A nanobody against an AIG2-like protein from Oceanithermus

The target is a gamma-glutamylcyclotransferase AIG2-like domain-containing protein from Oceanithermus, or possibly one domain of it. The site is mostly loops, rich in prolines, tryptophans and arginines. Every structure and outcome here is a computed prediction, and none comes from an assay.

The target sequence is: MEVAGVFAYGSLLPGERYHAVARRAGLLRRTPARLEGHRLYALPAGYPAAVPGAGAVEGELFEFRDLEAALRVLDRFEAADGLYRRVVVRVKTPAGVRRAWAYLAEAAAVARRGGVPWPSGRWRGRRA

The starting nanobody is: EVQLVESGGGLVQPGGSLTLSCAASGFTVSSHLMAWYRQAPGKKRELVAAILRSGGTNYMDSVKGRFTISRDNAKNSVYLQMNSLRAEDTAVYYCARHTAGPRGTVSWGQGTLVTVSS

Modelled complex:
Amino acid sequence: MEVAGVFAYGSLLPGERYHAVARRAGLLRRTPARLEGHRLYALPAGYPAAVPGAGAVEGELFEFRDLEAALRVLDRFEAADGLYRRVVVRVKTPAGVRRAWAYLAEAAAVARRGGVPWPSGRWRGRRA
Amino acid sequence: EVQLVESGGGLVQPGGSLTLSCAASGFTVSSHLMAWYRQAPGKKRELVAAILRSGGTNYMDSVKGRFTISRDNAKNSVYLQMNSLRAEDTAVYYCARHTAGPRGTVSWGQGTLVTVSS
Repeated sequence: MEVAGVFAYGSLLPGERYHAVARRAGLLRRTPARLEGHRLYALPAGYPAAVPGAGAVEGELFEFRDLEAALRVLDRFEAADGLYRRVVVRVKTPAGVRRAWAYLAEAAAVARRGGVPWPSGRWRGRRA
Repeated sequence: EVQLVESGGGLVQPGGSLTLSCAASGFTVSSHLMAWYRQAPGKKRELVAAILRSGGTNYMDSVKGRFTISRDNAKNSVYLQMNSLRAEDTAVYYCARHTAGPRGTVSWGQGTLVTVSS
């Protein structure tokens, strides 16, 4: 199964502060997606982190005109924090399971930064 | 010195309502992630609700639709409105401040007891 794109669950989502970064990276298509086996946290700095664990994280599968080029842009953006690592995950979409890159954190790193559980698993609440 | 002082706890019958208050001093509540936690006897402390610096909120599943977290920046306070209370909501409720930084920390209040009983 080829890697289809990037699973976005935080600041890159539409209406979030940094969605323009995804557009500059060549965003072509967005599909609702769910990352199971992961738990969402809110960081006091104002953005989320997903870690492996019981739960699910809601987000979107972002597909790009040129995935490798997009990853170069997104890696630079995400690297500024030093928190995230890019890993391949499986996400559920209405059209089935897809492989995607996700920017994830480790539980210990989230704890050190004062992370708080975000039980809905959805960063975009009514007013994110 | 950072202080969080909870109030508003008490004894209430099932189906009743209470409003918890958290008066903060030594920092500005709108500059931090603020949360309510609770701890029932013999249980681990669990998140109930959180409010982001941006104003975004989130709740544990069992309280969603019944509890509302809010803040009043002018009074430097955070609130938890609790409606349709159940026996399982009986706990000590704690206000918490989560800070960012190289070693993020949680500051806690001393707690306020909520008892839901017939």

At the outset, binder L33, L47, L52 and A100 rest on a nonpolar surface formed by target A42, P44, A45, V116 to P119 and W123. Binder R53, N58, H98 and G104 hydrogen bond to the target backbone. Each design edits the parent, meaning the best nanobody so far.

We begin in CDR3 with H98N/R103E. H98 lies against target V116 and hydrogen bonds to the G114 backbone, while R103 grazes target R112. The pair comes out behind in the prediction. No reliable bound structure emerges, so losing the histidine's contacts is only a possible cause.

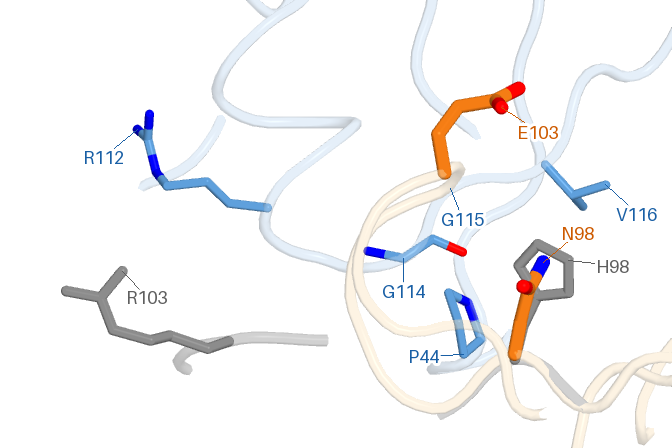
H98N/R103E laid onto the parent's pose near target R112, G114 and V116, with old side chains gray, new ones orange and target residues blue. Only one of the repeated predictions is pictured each time, with dashes for its possible hydrogen bonds; the description keeps to bonds found in a majority of the models.

Next is N58S/V106T. In CDR2, N58 rests on target W118 and hydrogen bonds to S120, including its backbone, while V106 in CDR3 has no lasting target contact. This design is predicted to bind far more tightly and becomes the parent. S58 keeps the same contacts and T106 gains none, while binder L47 leaves target V116 and binder H98 loses its hydrogen bond. The contacts do not explain the gain, and neither edit can take sole credit.

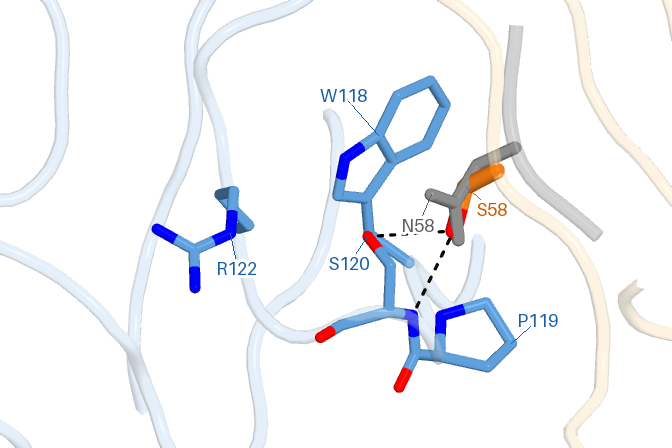
N58S beside target W118 and S120.

In L33D/G104E, the CDR1 leucine starts against target P44 and V116, and the CDR3 glycine pairs its backbone with that of target R112. The result is far inferior by the score, and the binder cannot be placed with confidence. Burying a charge on a nonpolar patch may be costly, as may losing glycine's flexibility.

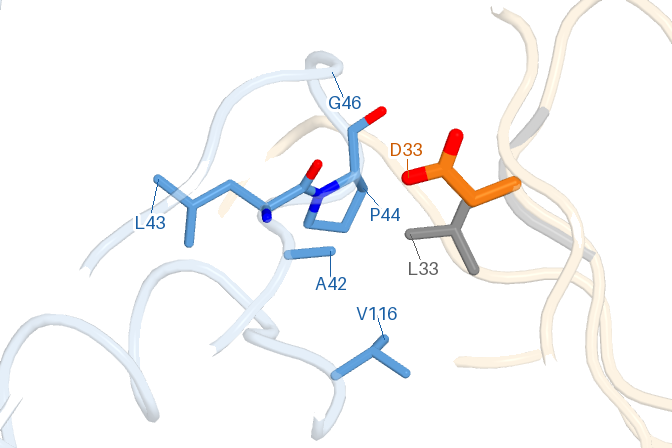
L33D laid onto the parent's pose near target A42, P44 and V116.

S54D changes a CDR2 serine that only brushes target R126. The edit is expected to help, and it is carried forward. D54 forms a salt bridge with target R126 and leans on R127. Binder T57 gains a backbone hydrogen bond with target R126, and binder L47 returns to target V116. The negative charge probably secures this arginine-rich loop alongside CDR2.

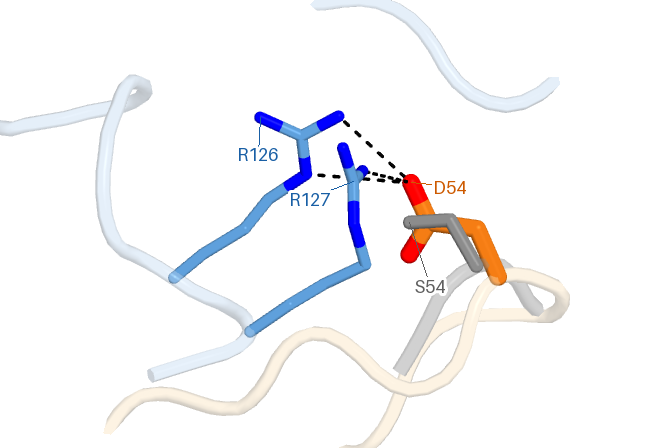
S54D beside target R126 and R127.

Now consider L52G/G101L. L52 in CDR2 sits against target W118 and W123, and G101 in CDR3 hardly reaches target R113. The prediction puts this design far behind. G52 only skims W118, L101 finds no steady partner, and binder D54 loses its arginine contacts. Binder A50 and S58 gain contacts with target W118 and S120, respectively, but these probably cannot replace a leucine covering the tryptophans.

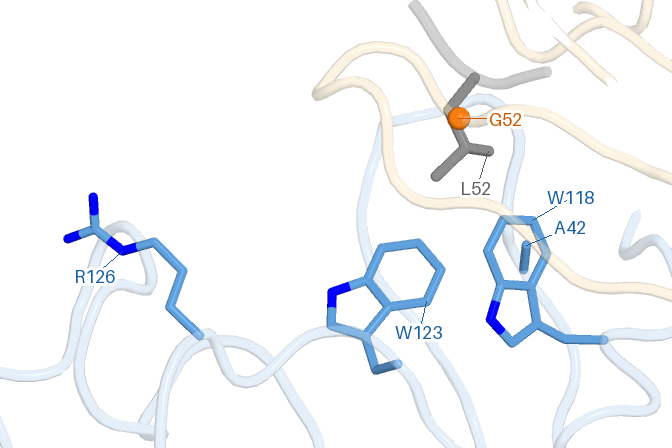
L52G near target W118 and W123.

D54G replaces the aspartate that pairs with target R126 and touches R127. Predicted binding is much weaker. Glycine keeps only a faint contact with R127, which supports the idea that the acidic side chain drives the earlier gain.

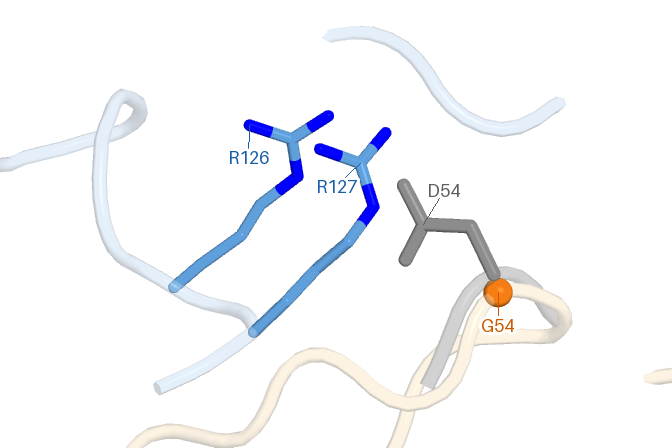
D54G beside target R126 and R127.

L33I swaps the leucine on target P44 and V116 for its isomer. By the score, it is far inferior. I33 touches target A42 and L43 as well, but binder L47, R53 and H98 lose packing against target V116, A45 and P44, respectively. Branching nearer the backbone may nudge the surrounding interface out of place.

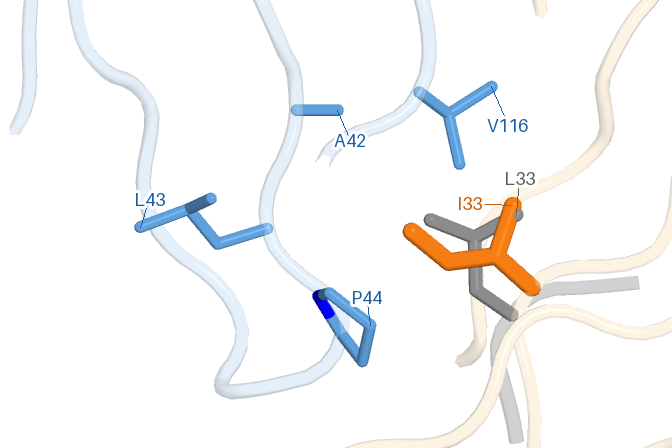
L33I among target A42, L43, P44 and V116.

With S58N, we turn to a serine that, in the current parent, touches target W118 without steady hydrogen bonds. This design comes out ahead in the prediction and is the new parent. Asparagine keeps the W118 contact and restores hydrogen bonding to target S120 and its backbone, perhaps through its longer reach. That hints that V106T supplies the gain in N58S/V106T, although it is never tested alone.

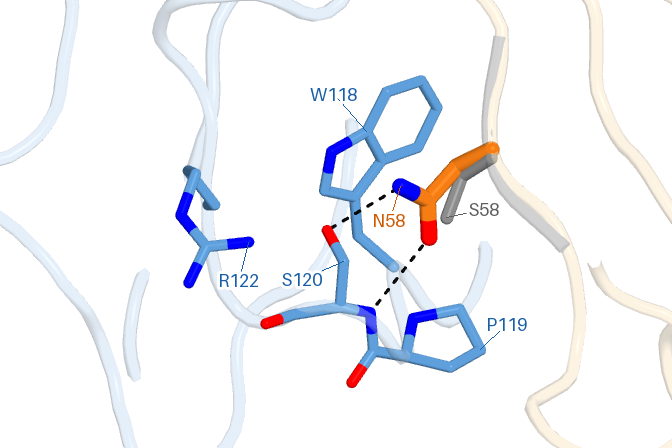
S58N beside target W118 and S120.

R103Y alters the CDR3 arginine that lightly touches target R112. It is expected to hurt considerably. The tyrosine settles against R112, but binder L47 leaves target V116, binder D54 leaves target R127, and binder T57 loses its backbone bond. The new contact may come at the price of shifting the binder elsewhere.

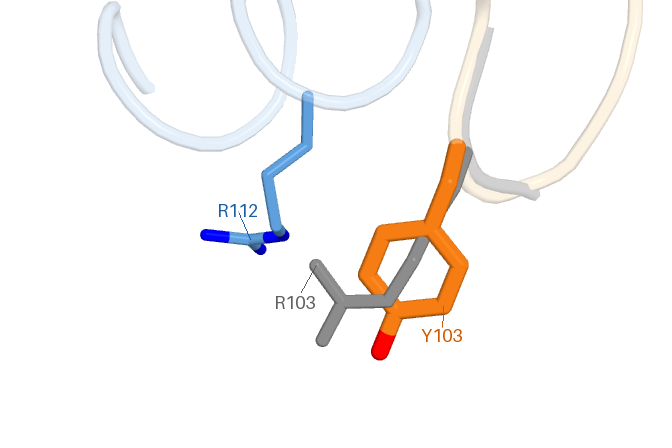
R103Y beside target R112.

A100L enlarges the CDR3 alanine lying on target P44 and A45. This design is predicted to bind much more weakly. Its placement is uncertain, but leucine may be too bulky for this spot.

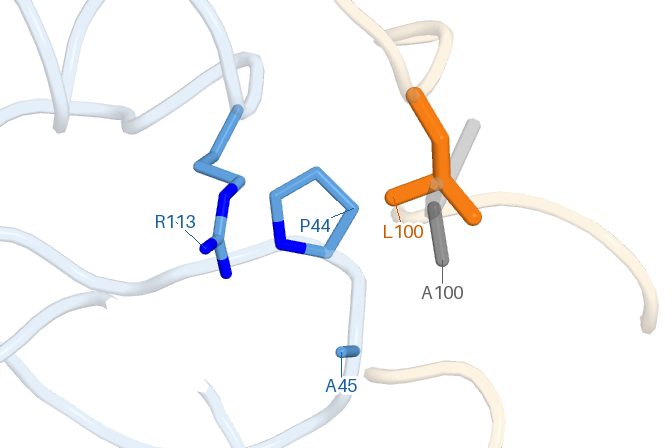
A100L near target P44, A45 and R113.

N58Y puts an aromatic ring where asparagine meets target W118 and bonds to S120. It falls far behind in the prediction, with no dependable bound structure. The ring probably cannot reproduce the small amide's hydrogen bonding geometry.

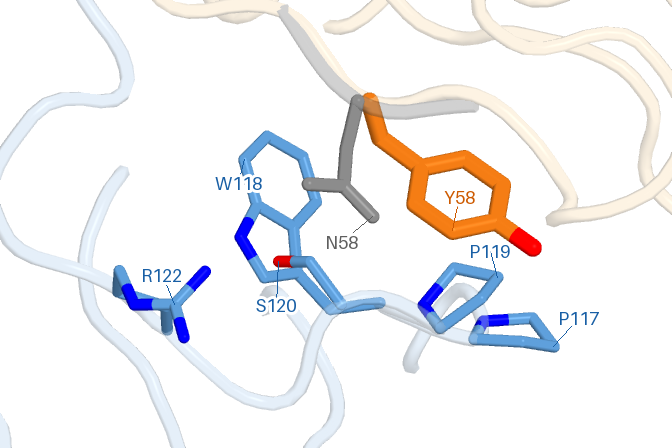
N58Y laid onto the parent's pose near target W118 and S120.

A50I/A100L combines a change at the CDR2 alanine that skims target V116 and W118 with one at the alanine on target P44 and A45. Together they are far inferior by the score. I50 presses on W118 and L100 still meets P44 and A45, but binder H98 leaves P44 and binder G104 loses its bond to target R112. The added bulk seems to displace CDR3.

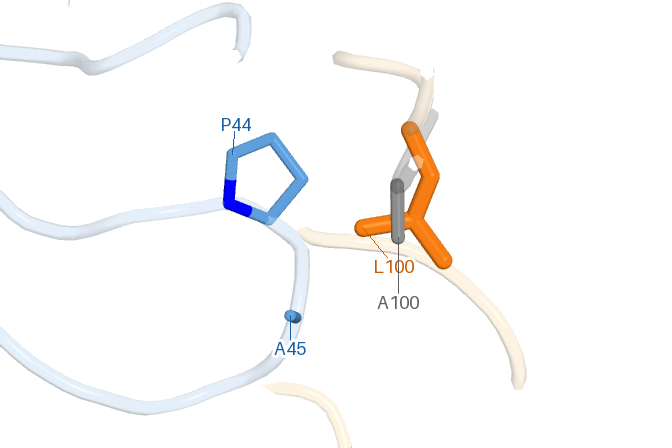
A100L, from A50I/A100L, beside target P44 and A45.

G56S adds a side chain to a CDR2 glycine in glancing contact with target W118, R126 and R127. Much weaker binding is predicted. Serine only brushes target W118 and G125, and both binder D54 and T57 lose their bonds to R126. Glycine may be what lets the two backbones approach closely.

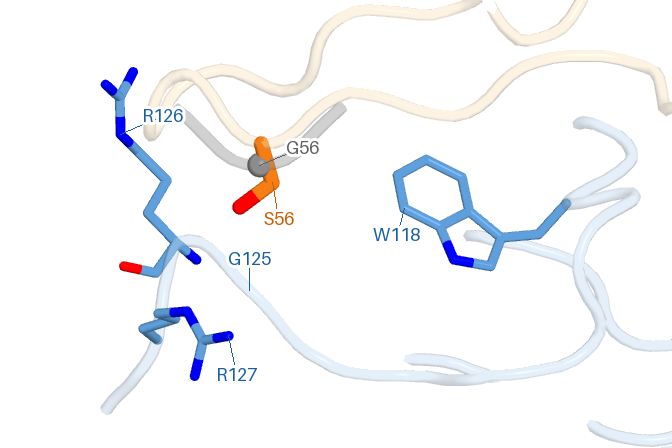
G56S near target W118, G125, R126 and R127.

G56N/N58Q changes that same glycine along with the asparagine at target W118 and S120. The pair is expected to hurt greatly. N56 scarcely meets W118, and Q58 keeps its W118 contact and a bond to S120 but misses the S120 backbone. Binder D54 and T57 release the target's arginine loop, again suggesting little room at position 56.

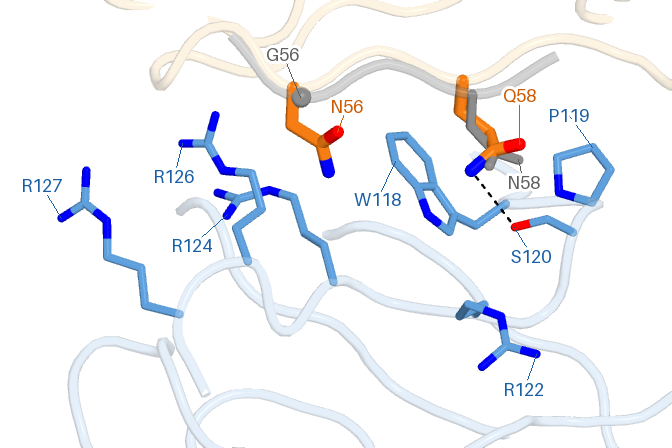
G56N/N58Q near target W118, S120, R126 and R127.

A100S adds a hydroxyl to the alanine on target P44 and A45. In the prediction, it comes out far behind. The contacts are unchanged and offer no explanation, though a polar group may be poorly satisfied on this nonpolar surface.

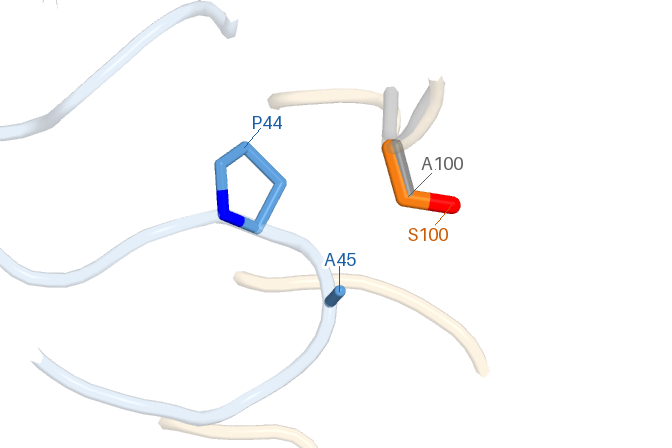
A100S beside target P44 and A45.

N58I makes the asparagine at target W118 and S120 nonpolar. The score rates it far inferior. Isoleucine still touches W118 but cannot supply the S120 hydrogen bonds, and binder L47 slips off target P119. Packing alone appears insufficient here.

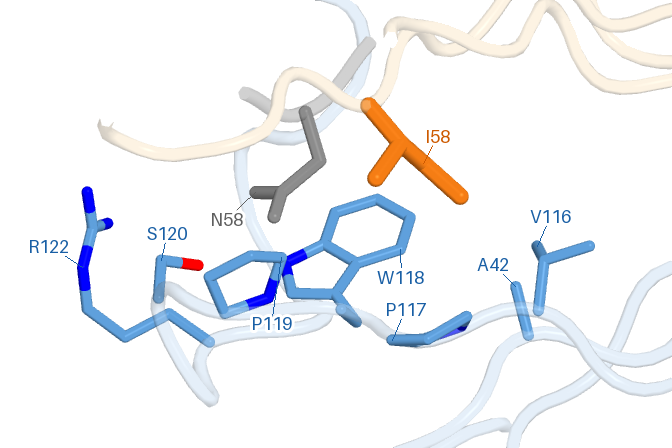
N58I near target W118, P119 and S120.

N58Q lengthens that same asparagine, at target W118 and S120, by one carbon. It is predicted to bind far more weakly. Glutamine lies along target W118, P119 and S120 and still bonds to S120, but the bond to its backbone is gone and binder L47 loses P119. The amide probably overshoots its best position.

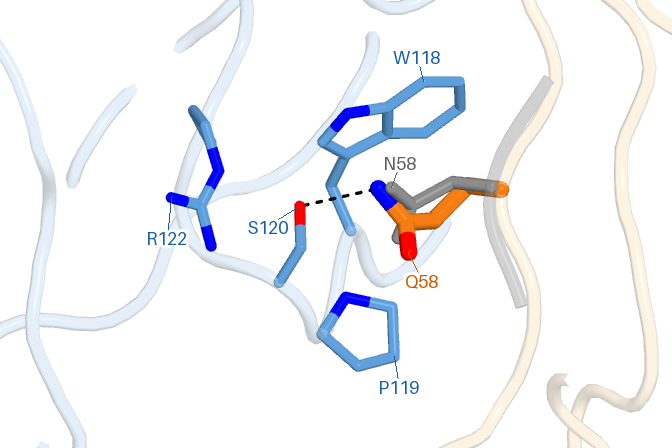
N58Q near target W118, P119 and S120.

The best design overall is the starting nanobody with S54D/V106T, position 58 having returned to asparagine. It is predicted to bind far more tightly than the start, and its interface is modelled with confidence.

Its sequence is: EVQLVESGGGLVQPGGSLTLSCAASGFTVSSHLMAWYRQAPGKKRELVAAILRDGGTNYMDSVKGRFTISRDNAKNSVYLQMNSLRAEDTAVYYCARHTAGPRGTTSWGQGTLVTVSS

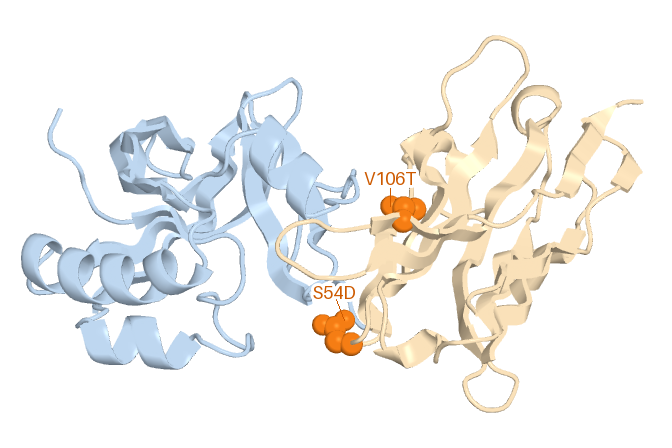
The final complex, with the target pale blue, the binder pale orange and the S54D/V106T side chains as orange spheres.

So what does this target want? The predictions favor a closely fitted nonpolar center: binder L33 on target A42, P44 and V116, binder L47 on target V116, P117 and P119, binder L52 on the tryptophans, and a small alanine at binder position 100 on target P44 and A45. Binder H98 adds packing, and binder G104 pairs with the backbone of target R112.

In CDR2, they favor aspartate at 54 facing target R126, glycine at 56 beside the backbone bond made by binder T57, and asparagine at 58 reaching target S120. Threonine at binder position 106 belongs to the favored design, though no contact explains why. The predictions argue against reshaping the binder's leucines at 33 and 52, adding a side chain at 56, using a larger or nonpolar residue at 58, or adding bulk or polarity at 100. Here, a new local contact can easily be outweighed by what it disturbs elsewhere.